# Mutating a nanobody against a Brachyspira DUF1911 protein

The target is a DUF1911 domain-containing protein from Brachyspira.

Target sequence: MRDKLKDEKYFRNYLTKLQKEMSIVKYPGYLSTLFFKTIMAKYSIGENVASLMDDYNNMIDIFIKSFDKEMTSYDSILSALSLSVIFNIENIKKLEIIIKESEKYNDYIIQFLFNSKNYNDYNVKWEDMLPIKDIIEDCKNNNKKEAEKKMKSYLDNWYNNNEDAYWYETHKSKAKIYFGYWCLEAASLTYLLDLDDSEYLDNQYYPKDLVKYARENKTI

Starting nanobody, numbered sequentially along the chain: QVQLVESGGGLVQTGGSLRLSCAASGRTSLINAVGWFRQAPGKEREFVSSIFWNVDGTFYANSVKGRFTISRDNAKNTVYLQMNSLKAEDTAVYYCAATLDTGMTILEEDDAQYWGQGTQVTVSS

All structures and effects on binding described here are computed, not measured.

## F59Y

What does adding a hydroxyl to this CDR2 ring do? F59Y is predicted to improve binding and becomes the best design so far. The phenylalanine rests against target I24. Tyrosine keeps that contact, also lies against target K26, and hydrogen-bonds to the backbone of both, which probably explains the gain.

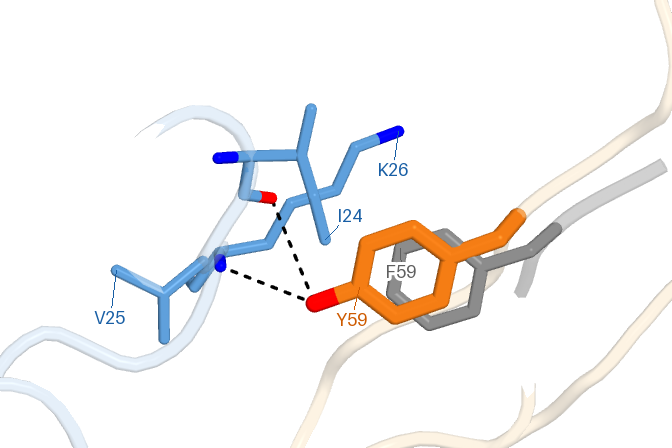
F59Y beside target I24, V25 and K26, with the old side chain gray, the new one orange and target residues blue. Only one of the repeated predictions is pictured each time, with dashes for its possible hydrogen bonds; the discussion ignores those that don't recur across predictions.

## V55A

How does a smaller side chain fare nearby in CDR2? With V55A, predicted affinity falls, so valine stays. Alanine still touches target Y27 and Y30, but offers those rings less surface. The binder's Y59 also loses its hydrogen bond and packing with target K26.

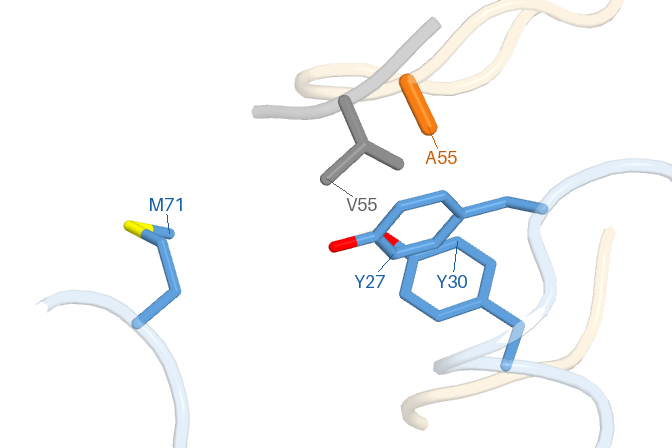
V55A beside target Y27, Y30 and M71.

## L100F/D101R

What if CDR3 gains a ring and reverses a charge? L100F/D101R is predicted to bind far more weakly, and the mutant cannot be placed reliably on the target. L100 only grazes target Y166, whereas D101 forms a salt bridge with target K37. Arginine could repel that lysine, though the two mutations' effects cannot be separated.

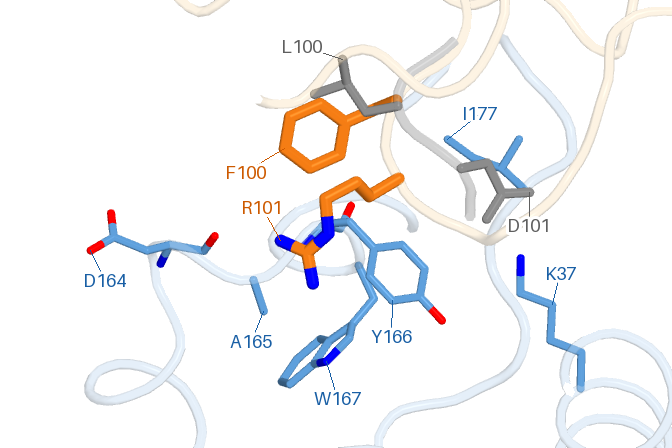
L100F/D101R laid onto the earlier design's pose, near target K37, Y166 and I177.

## M104E/L107K

What happens when two hydrophobic CDR3 residues become charged? M104E/L107K is predicted to impair binding severely, leaving no trustworthy model of the complex. M104 nestles among target K17, L18, E21 and L34, while L107 lies against target K20 and I24. Charges in such places would probably have to shed water, which is costly.

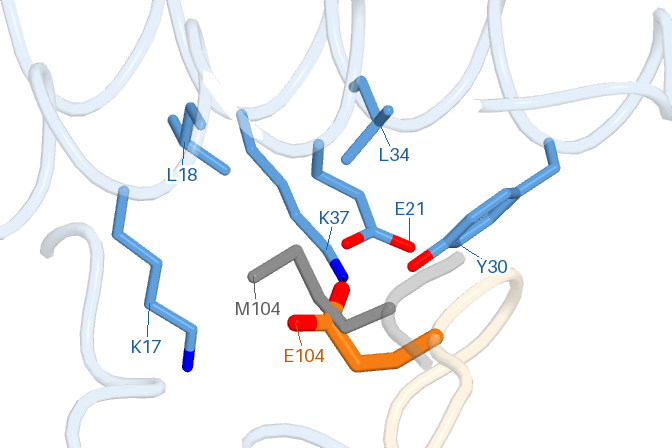
M104E among target K17, L18, E21 and L34.

## N32F/D110W

How do aromatic rings fare in place of polar residues in CDR1 and CDR3? With N32F/D110W, predicted affinity falls sharply and the binding mode becomes uncertain. N32 hydrogen-bonds to target Y30, and D110 makes a salt bridge with target K17 and a backbone hydrogen bond with target K176. Losing either side chain's polar group could contribute.

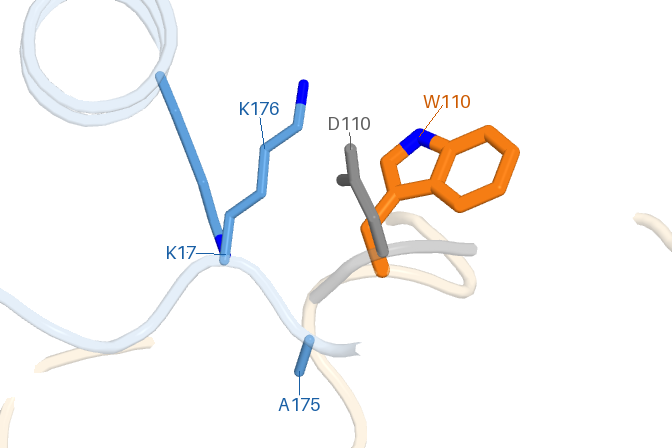
D110W beside target K17, A175 and K176.

## T105S

Does removing one methyl group in CDR3 matter? T105S leaves predicted affinity about the same and is not kept. Serine preserves threonine's backbone hydrogen bond to target E21 and adds one through its side chain, with no evident benefit.

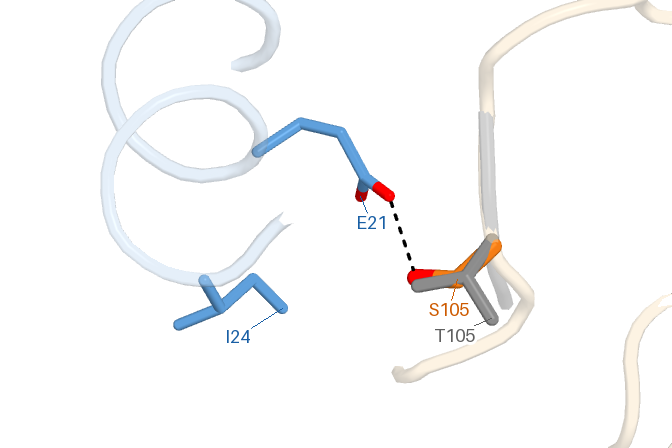
T105S beside target E21 and I24.

## T105K/D110E

What about a lysine there, together with a longer acid in the same loop? T105K/D110E is expected to be a much weaker binder, with no dependable bound structure. Both original residues make backbone hydrogen bonds, T105 to target E21 and D110 to target K176. Longer side chains may disturb that close fit, even though glutamate preserves the charge that pairs with target K17.

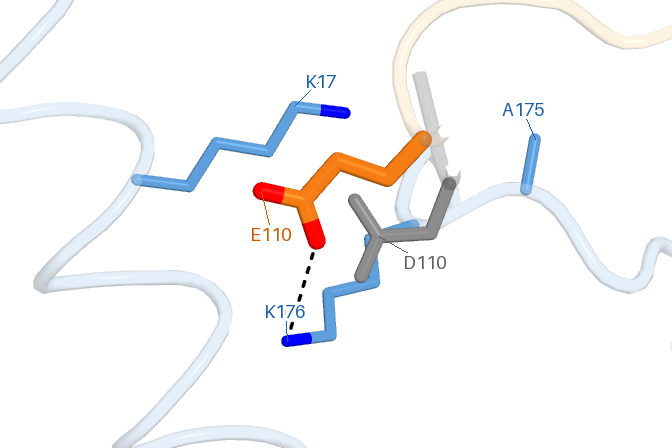
D110E beside target K17, A175 and K176.

## Y59L

How does leucine compare with the CDR2 tyrosine? The Y59L mutant is predicted to bind more weakly. Leucine still touches target I24, but loses the packing on target K26 and the hydrogen bonds to the target backbone. Hydrophobic contact alone appears to do only part of the job.

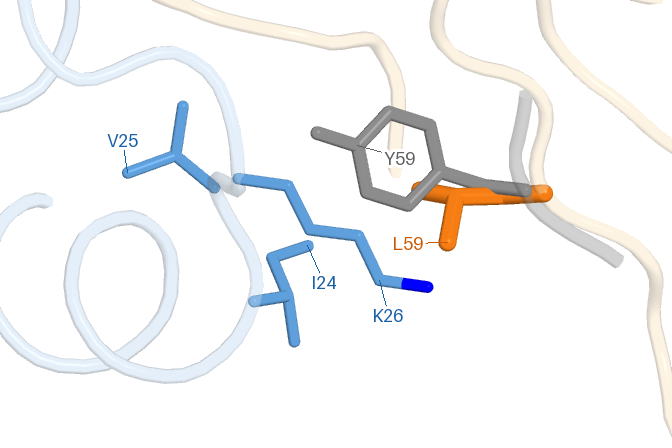
Y59L beside target I24, V25 and K26.

## Y59D/T99I

What does an acid there do alongside an isoleucine in CDR3? With Y59D/T99I, predicted affinity decreases greatly. Aspartate forms a salt bridge with target K26 but gives up tyrosine's packing and hydrogen bonds, apparently a poor trade. Binder position 99 only brushes target I177 before and after, though it may still contribute. The binder's D110 also loses its salt bridge with target K17.

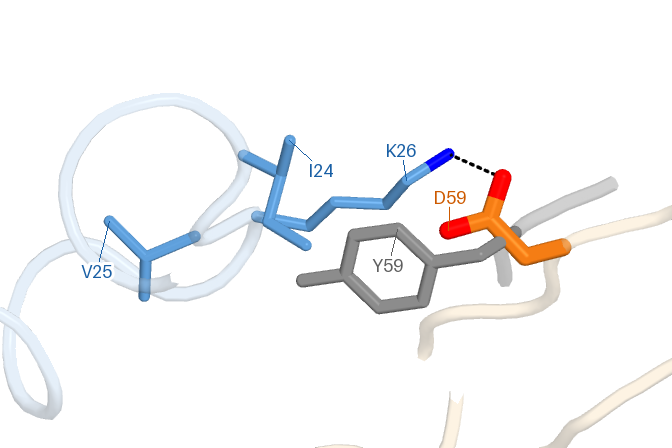
Y59D beside target I24, V25 and K26.

## V55Y

How does a large ring compare with the CDR2 valine? V55Y is predicted to impair binding. Tyrosine keeps the contacts with target Y27 and Y30, but the binder's Y59 lets go of target K26, just as with V55A. Valine may be the size that lets both parts of CDR2 settle against the target.

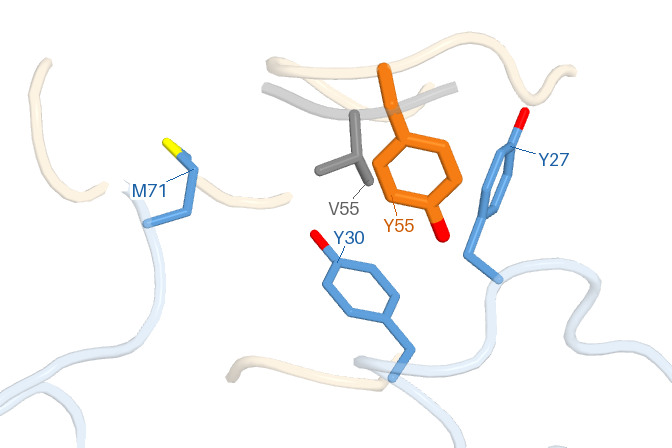
V55Y beside target Y27, Y30 and M71.

## D101M/T102W

What if two CDR3 neighbours become larger and more hydrophobic? D101M/T102W is predicted to bind much more weakly. Methionine lies against target K37, Y166 and I177, and tryptophan adds contacts with target Y30 and T33. However, the salt bridges from D101 to target K37 and from binder R27 to target D164 disappear, as does the contact between binder M104 and target L34. The added packing seemingly cannot cover those losses.

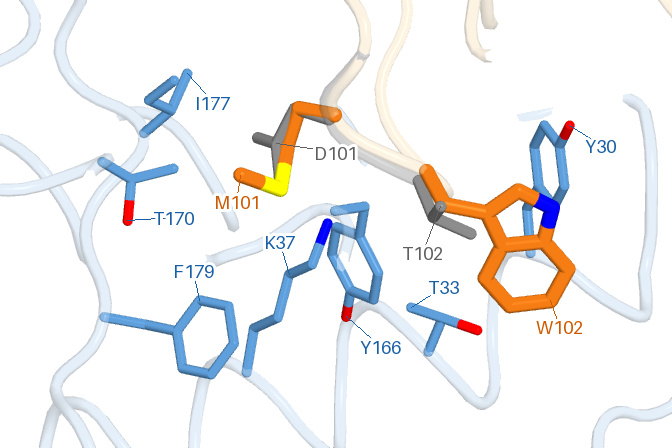
D101M/T102W among target Y30, T33, K37, Y166 and I177.

## F52L/T102I

What do branched aliphatic side chains do in CDR2 and CDR3? With F52L/T102I, predicted affinity is essentially unchanged, and the pair is not kept. Leucine takes over phenylalanine's contact with target Y30. Isoleucine, like threonine, touches target Y166 and makes a backbone hydrogen bond to target K37. Elsewhere, binder T105 gains a hydrogen bond to target E21, while binder M104 slips off target L34.

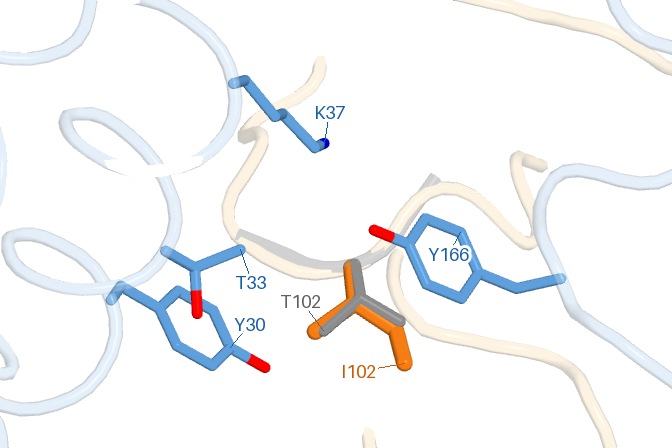
T102I among target Y30, T33, K37 and Y166.

## F52W/D101F

What about a bigger ring in CDR2 and a new one in CDR3? F52W/D101F is expected to be a far weaker binder, and its position on the target is unresolved. Phenylalanine cannot reproduce D101's salt bridge with target K37, and tryptophan might crowd target Y30, where F52 rests. Either could be responsible.

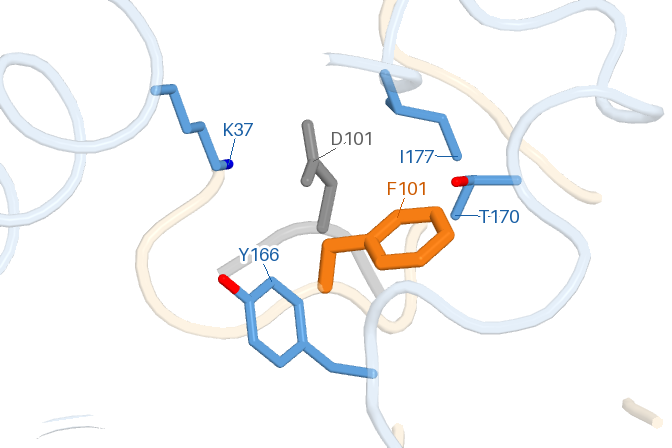
D101F near target K37, Y166 and I177.

## L30M/T105A

How does a methionine in CDR1 combine with an alanine in CDR3? With L30M/T105A, predicted affinity rises, and both mutations join F59Y in the best design so far. The binder's L30 hardly reaches target D164, whereas the flexible methionine settles against target Y166. Alanine retains the backbone hydrogen bond to target E21, which needs no hydroxyl. The new packing is a plausible cause, but neither mutation is tested alone.

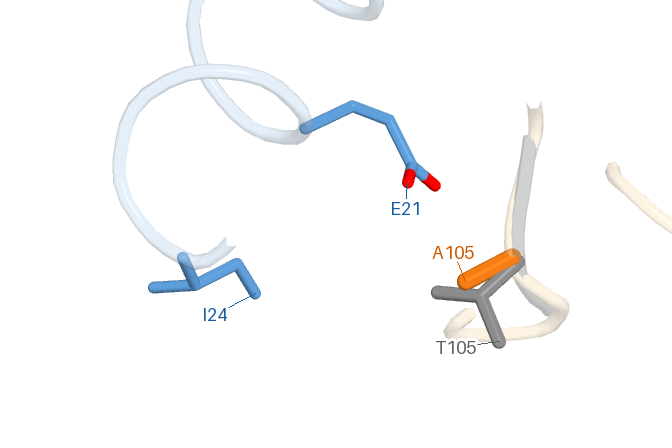
T105A beside target E21 and I24.

## G103R

What happens when a CDR3 glycine gains a long, charged side chain? G103R is predicted to impair binding greatly, and no reliable complex emerges. The glycine sits close to target Y30, T33, L34 and K37 while making little contact. Arginine may not fit there, and its charge could repel the lysine.

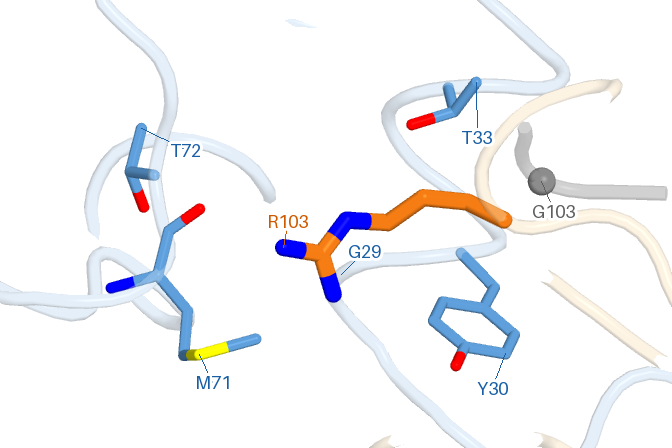
G103R near target Y30, T33 and M71.

## N32Q/Y59S

What if the CDR1 amide lengthens while the CDR2 tyrosine becomes serine? With N32Q/Y59S, predicted affinity falls steeply. Glutamine keeps the hydrogen bond to target Y30, but serine makes no lasting contact where tyrosine holds target I24 and K26. Its hydroxyl probably lacks the reach, although a cost from N32Q cannot be excluded.

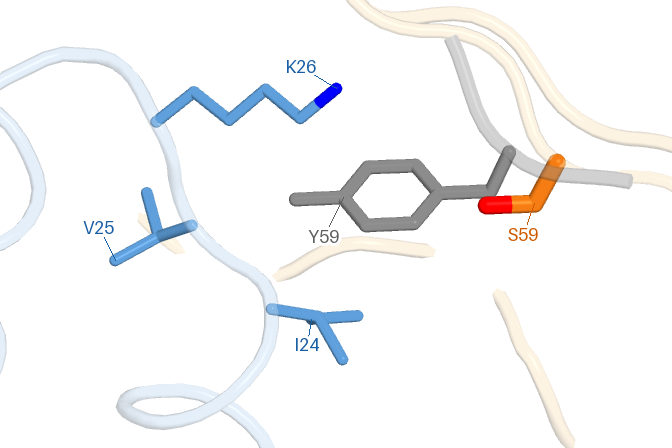
Y59S beside target I24, V25 and K26.

## T102I

What does this CDR3 isoleucine do without F52L? T102I is predicted to bind about as tightly as the best design so far and is not kept. It retains threonine's contacts with target K37 and Y166 and adds one with target Y30, while binder E108 gains a salt bridge with target K17. Losses may offset this: binder F52 leaves target Y27, and Y59 loses its hydrogen bond to target K26.

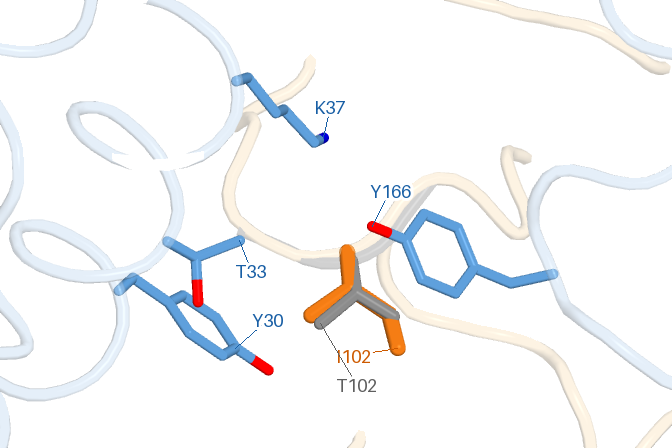
T102I among target Y30, T33, K37 and Y166.

## L30M/F59Y/T105A and what this target wants

The best design overall carries L30M/F59Y/T105A and is predicted to bind more tightly than the starting nanobody, with a confidently modelled interface.

Final sequence: QVQLVESGGGLVQTGGSLRLSCAASGRTSMINAVGWFRQAPGKEREFVSSIFWNVDGTYYANSVKGRFTISRDNAKNTVYLQMNSLKAEDTAVYYCAATLDTGMAILEEDDAQYWGQGTQVTVSS

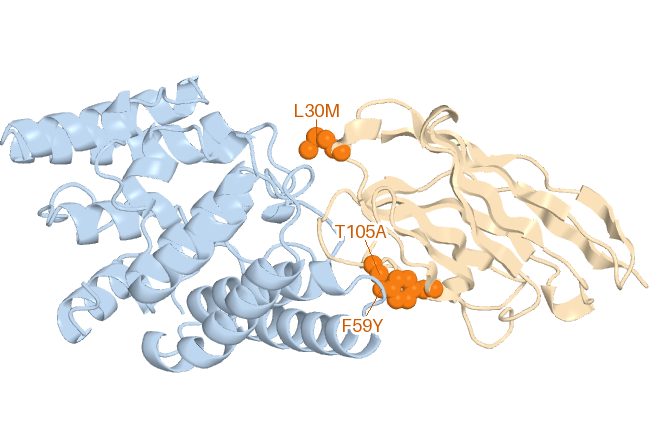
The final complex, with the target pale blue, the binder pale orange and the side chains of L30M/F59Y/T105A as orange spheres.

In CDR2, the predictions favor tyrosine at binder position 59, where it packs against target I24 and K26 and hydrogen-bonds to the backbone. It outperforms both phenylalanine and leucine in single mutations. Against target Y27 and Y30, valine at 55 does better than alanine or tyrosine, and position 52 accepts phenylalanine or, alongside T102I, leucine.

In CDR3, they favor keeping acids opposite the target's lysines, notably D101 facing K37 and D110 facing K17 and K176, along with hydrophobic M104 and L107. These preferences are inferred from paired mutations, so each is less certain. Position 102 accepts threonine or isoleucine, and 105 suits a small residue that preserves the backbone hydrogen bond. Alanine there is favored together with methionine at CDR1 position 30, while nearby N32 supplies a hydrogen bond to target Y30.

The predictions argue against putting arginine in place of G103, charging the hydrophobic CDR3 positions, trading that loop's salt bridges for bulk, or giving up the tyrosine at 59.